Student: The target is an alphaproteobacterial protein containing a transcriptional coactivator p15 (PC4) C-terminal domain. Its site is a set of strands and adjoining loops with both nonpolar and charged side chains.

The target sequence is: MSNSIPIAVVEKNRTEEVRISLDVMHGRRLFNTRVYYEVGDGTKRPGKAGLALRLECLESFAEAVTSALMTARAKGYLK

The starting antibody Fv is: VH: EVQLVESGGGLVKPGGSLKLSCTASGFTFSDYRFSWVRQTPEKRLEWVAFISFDGKHTYYPDTVKGRFTISRDNAENTLYLQMSSLKSEDTAIYYCARNKPSSFGYWGLGTTLTVSS VL: DIQMTQSPSSLSASLGGRVTITCKASQDIGSDVAWYQHKPGKGPRLLIHYNRLIKPGIPSRFSGSGSGRDYSFSISNLEPEDVATYYCLQTHNRRSFGAGTKLELK

Tutor: The structures and binding outcomes here are all computational predictions, not measurements. Antibody residues are marked heavy or light and numbered sequentially along each chain; all others are the target's.

Student: With the starting design as the reference, what do heavy D31E and P101G do?

Tutor: Heavy Asp31 grazes Arg14, and heavy Pro101 rests against Glu17 and Lys44. The pair ranks about level, so the reference stays. The glutamate still only skims Arg14, while the glycine keeps just a trace of contact with Lys44. Gains elsewhere may offset the losses.

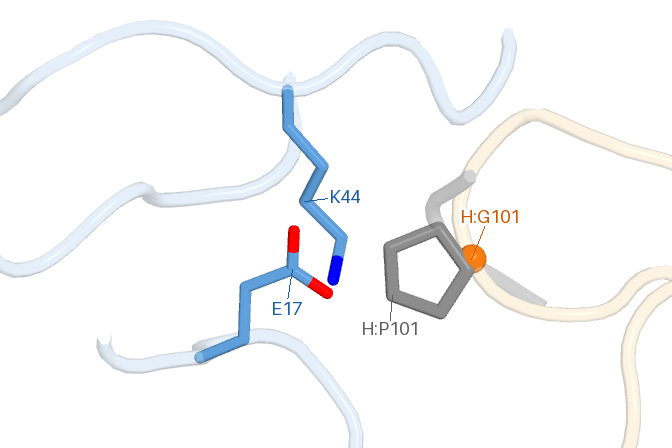
Heavy P101G is shown near Glu17 and Lys44, with the old side chain gray, the new residue orange and the target's residues blue. In every panel, a dashed line is a polar contact in that particular model; the discussion ignores those that don't recur across predictions.

Student: What about light L53T?

Tutor: Light Leu53 lies against Ile7 and Ala8. The mutation is predicted to impair binding severely. No reliable pose emerges, but threonine is probably too short and polar for this nonpolar patch.

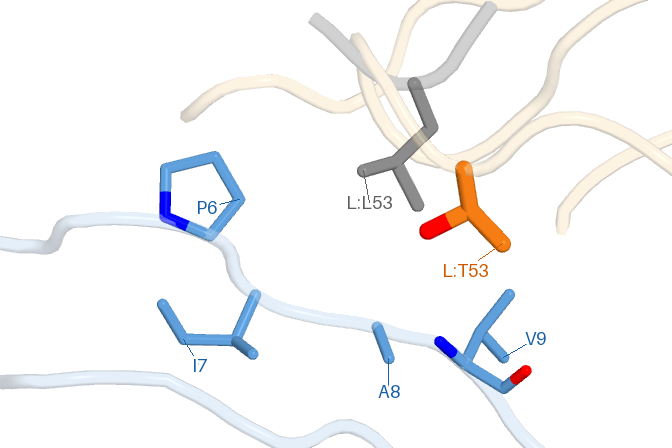
Light L53T is shown with Ile7 and Ala8.

Student: How does light Y50F fare?

Tutor: Light Tyr50 contacts Pro6, Val9 and Arg19. This variant ranks lower. Phenylalanine keeps Pro6 and Val9 but trades Arg19 for Ala8, suggesting that the hydroxyl helps seat the ring where nonpolar surface meets charge.

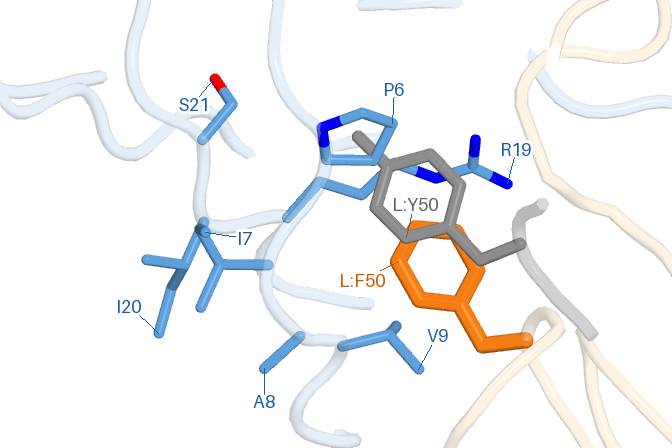
Light Y50F appears among Pro6, Ala8, Val9 and Arg19.

Student: And heavy R33F with light S31T?

Tutor: Heavy Arg33 forms a salt bridge with Glu38 but sits near the like charge of Lys44; light Ser31 brushes Pro6. Together the mutations are computed to be unfavorable. The pose shifts, with phenylalanine against Thr15 and Glu38 and threonine just reaching Val9. Light Tyr50 loses Pro6, so the shift may be costly, though neither mutation can be blamed alone.

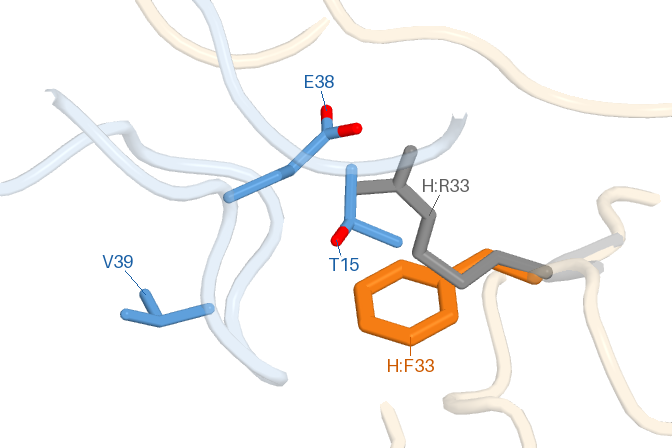
Heavy R33F is shown near Thr15 and Glu38, with the old binder laid onto the new pose.

Student: What happens with light S31W and R95K?

Tutor: Light Ser31 and light Arg95 make only glancing contact with Pro6 and Gly42, respectively. The ranking hardly moves, and neither mutation is kept. Tryptophan covers Pro6 and Arg19, and lysine meets Thr43. However, light Tyr50 loses Pro6 and heavy Pro101 loses Glu17, so the changes may cancel.

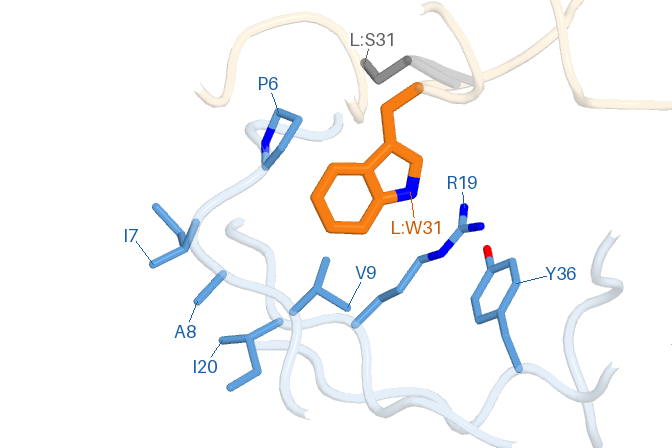
Light S31W is shown beside Pro6 and Arg19.

Student: The next round pairs heavy D31T with heavy F50N. What follows?

Tutor: Heavy Asp31 skims Arg14, while heavy Phe50 lies over Asp41 and Gly42. The pair is predicted to destabilize the complex greatly. There is no dependable pose to inspect. Losing either the flat ring or the negative charge could matter, and this round cannot separate them.

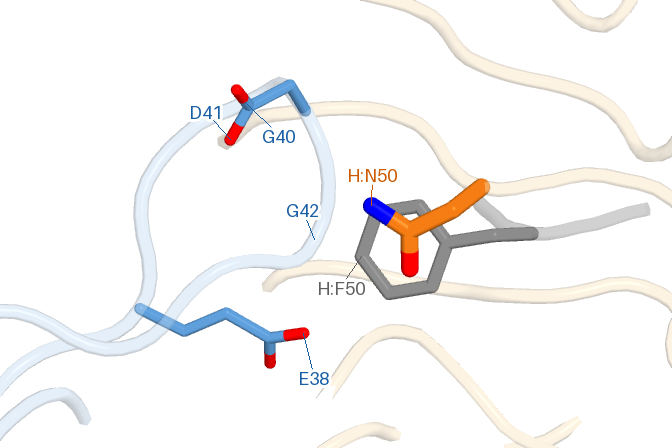
Heavy F50N appears with Gly40, Asp41 and Gly42.

Student: What does light L53S do?

Tutor: It replaces the leucine covering Ile7 and Ala8, and the design ranks far lower. As with threonine, no trustworthy pose results. Both mutations suggest that this patch needs a larger, hydrophobic side chain.

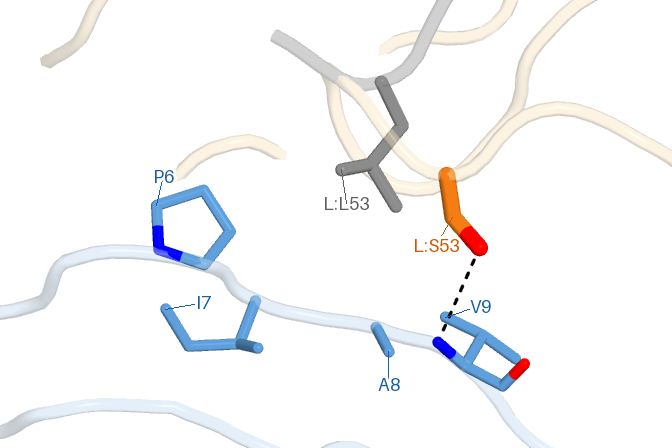
Light L53S is shown with Ile7 and Ala8.

Student: And heavy D31I alone?

Tutor: Heavy Asp31 has only marginal contact with Arg14. The mutation is computed to be highly unfavorable, leaving the pose uncertain. So faint a contact hardly explains this. Longer-range attraction to Arg14 may matter, which would fit the earlier glutamate and threonine variants.

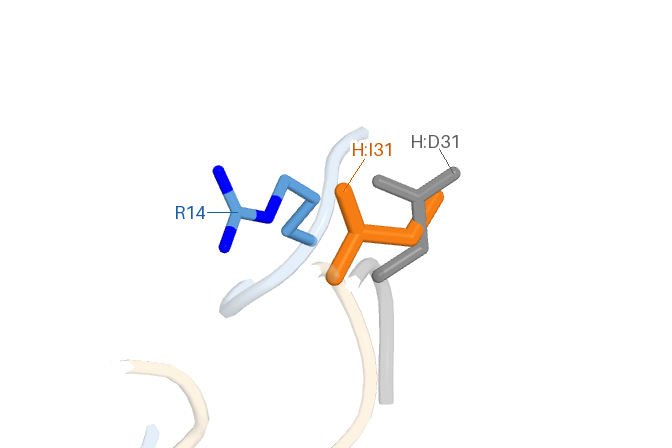
Heavy D31I is shown near Arg14, with the variant laid onto the earlier design's pose.

Student: How about light D32S?

Tutor: Light Asp32 makes a salt bridge with Arg19. Serine is predicted to impair binding sharply, and the antibody cannot be placed with confidence. A short, neutral side chain presumably cannot replace that charge pairing.

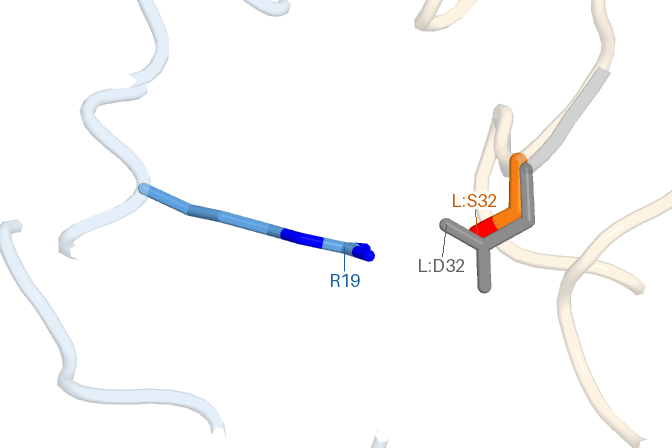
Light D32S is shown near Arg19, with the variant laid onto the earlier design's pose.

Student: What comes of heavy P101H?

Tutor: Heavy Pro101 sits against Glu17 and Lys44. The variant ranks higher and becomes the reference. Histidine contacts Glu11 and Glu17, hydrogen-bonding to the latter. This acidic spot probably rewards a side-chain donor, which neither proline nor glycine offers.

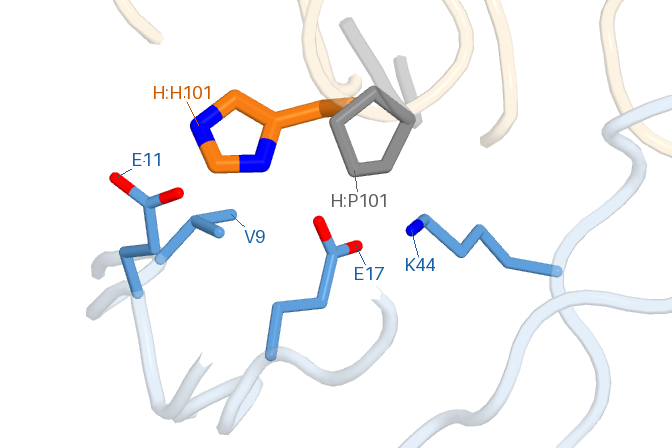
Heavy P101H appears among Val9, Glu11, Glu17 and Lys44.

Student: On that reference, what does light Y50P do?

Tutor: Light Tyr50 spans Pro6, Val9 and Arg19. Proline is predicted to destabilize the complex severely. No convincing pose remains, plausibly because proline removes the broad aromatic surface and constrains the loop's backbone.

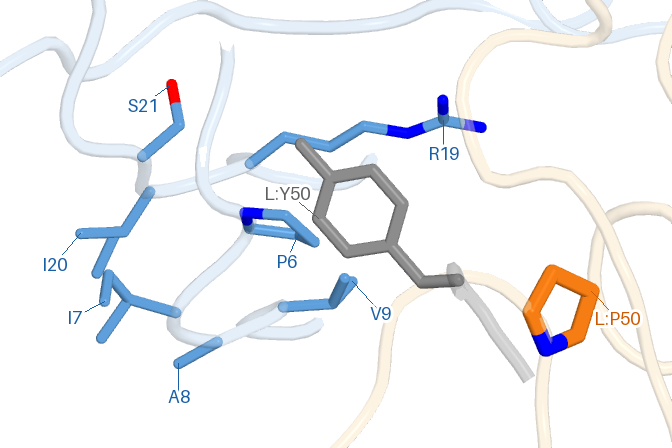
Light Y50P is shown with Pro6, Val9 and Arg19.

Student: What about light T91V and H92Y together?

Tutor: Light Thr91 grazes Thr43, and light His92 hydrogen-bonds through its backbone to Arg45. The pair is predicted to improve binding, and both join the reference. Their own contacts are unchanged. Elsewhere, heavy His101 gains Val9, heavy Tyr59 gains Gly40, and light Arg94 moves its backbone hydrogen bond from Thr43 to Asp41, though heavy Lys100 loses a salt bridge with Glu11. A subtle resettling may explain the gain, with neither mutation singled out.

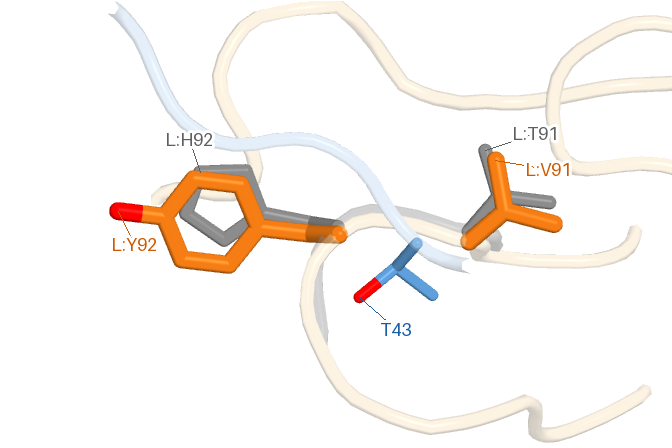
Light H92Y and T91V are shown near Thr43.

Student: And light D28H?

Tutor: Light Asp28 only just reaches Ser2. The mutation is computed to be roughly neutral and is not carried forward. Histidine finds no lasting contact, suggesting a peripheral position.

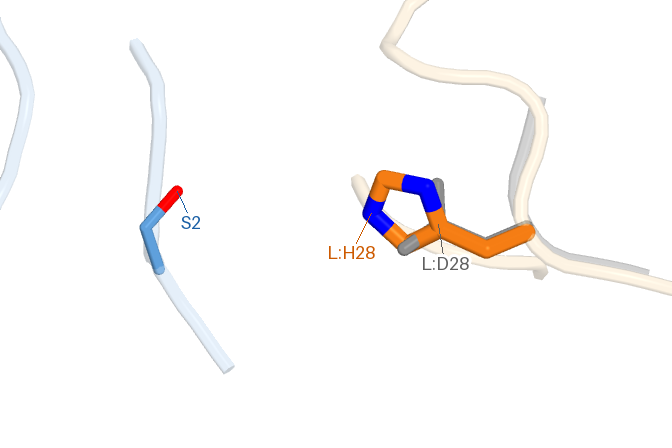
Light D28H appears with Ser2.

Student: How does heavy R33G fare?

Tutor: Heavy Arg33 now hydrogen-bonds to the Arg14 backbone and pairs with Glu38, still close to Lys44. Glycine is computed to be favorable and enters the reference. It makes no persistent contact, and heavy Ser30 loses its bond to Arg14, but heavy Phe50 gains Gly40, heavy Phe53 gains Thr15 and light His49 gains Val9. Relieving repulsion may help. Since the lower-ranked phenylalanine variant also removes the charge, making room for neighbors may matter too.

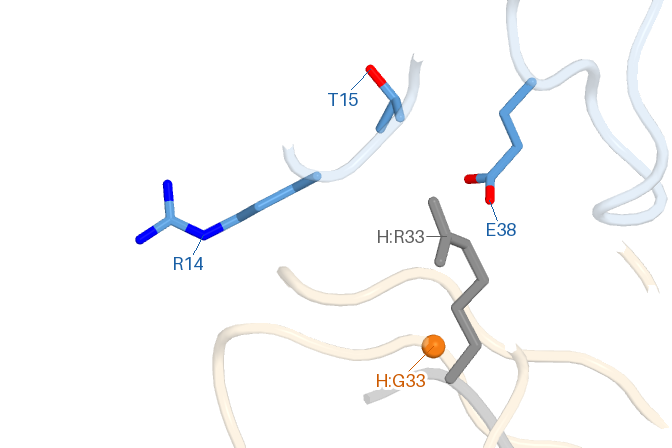
Heavy R33G is shown with Arg14, Thr15 and Glu38.

Student: What does light S31H change?

Tutor: Light Ser31 brushes Ser4 and Pro6. Predicted binding stays about the same, so the reference stands. Histidine lies against both and hydrogen-bonds to the Ser4 backbone, but light Asn51 loses Pro6. As with tryptophan, new contact seems to come at a neighbor's expense.

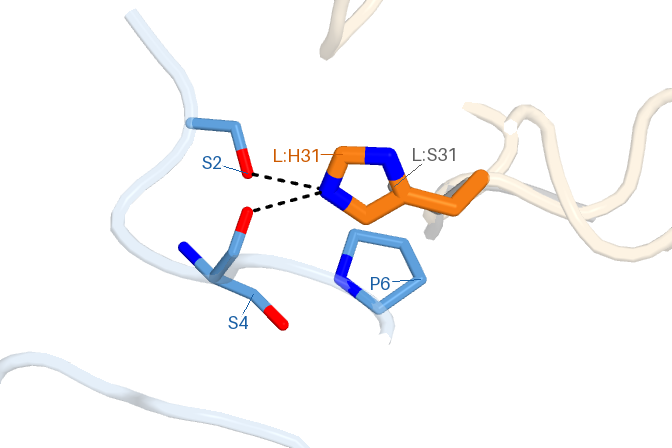
Light S31H appears beside Ser4 and Pro6.

Student: What about heavy F53E with light N93Q?

Tutor: Heavy Phe53 rests on Arg14 and Thr15, and light Asn93 hydrogen-bonds to Arg45. This combination ranks lower. The glutamate gives up that packing and sits near negatively charged Glu38, while the glutamine merely skims Asp41, Thr43 and Arg45. Either change could be responsible.

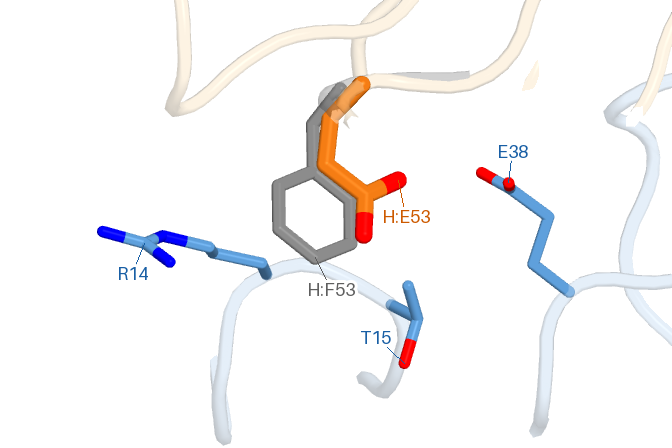
Heavy F53E is shown with Arg14, Thr15 and Glu38.

Student: And heavy F50R?

Tutor: Heavy Phe50 covers Gly40, Asp41 and Gly42. Arginine is predicted to destabilize the complex greatly. It forms a salt bridge with Glu38, hydrogen-bonds to the Gly40 backbone and still touches Asp41 and Gly42, but heavy Ser102 loses its bond to the Lys44 backbone and light Arg95 loses its packing against Gly42. These contacts do not explain so large a drop. Perhaps this glycine-rich surface prefers a flat, nonpolar ring, which would also fit the asparagine variant.

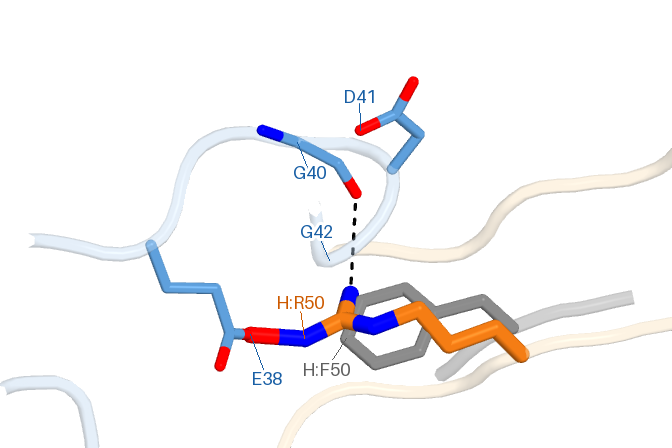
Heavy F50R appears with Glu38, Gly40, Asp41 and Gly42.

Student: Which design is best overall?

Tutor: The reference carrying heavy R33G and P101H with light T91V and H92Y. It ranks far higher than the start, and its interface is predicted with confidence.

Its sequence is: VH: EVQLVESGGGLVKPGGSLKLSCTASGFTFSDYGFSWVRQTPEKRLEWVAFISFDGKHTYYPDTVKGRFTISRDNAENTLYLQMSSLKSEDTAIYYCARNKHSSFGYWGLGTTLTVSS VL: DIQMTQSPSSLSASLGGRVTITCKASQDIGSDVAWYQHKPGKGPRLLIHYNRLIKPGIPSRFSGSGSGRDYSFSISNLEPEDVATYYCLQVYNRRSFGAGTKLELK

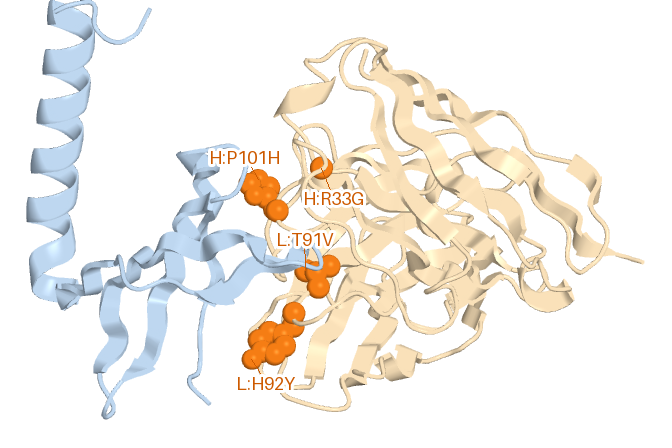
The whole final complex shows the target in pale blue and the binder in pale orange, with side chains that differ from the start as orange spheres.

Student: What does this target want from a binder?

Tutor: Along the strand from Ile5 to Val9, the predictions favor hydrophobic light Leu53 and aromatic light Tyr50, hydroxyl included, with light Arg52 bonding to the Pro6 backbone. They favor acids facing two target arginines: light Asp32 pairs with Arg19, and heavy Asp31 pairs with Arg14 in the final model. Glu17 suits a hydrogen-bond donor such as heavy His101.

They also favor rings at heavy Phe50, over Gly40 to Gly42, and probably heavy Phe53, over Arg14 and Thr15, with heavy Gly33 leaving room. Light Val91 and Tyr92 are supported as a pair, beside light Asn93 and its bond to Arg45.

The predictions argue against small polar residues at light 53, proline at light 50, arginine at heavy 50, and removing either acid's charge. Extra contact at light 31 brings no clear predicted gain, so each new contact should be weighed against what its neighbors lose.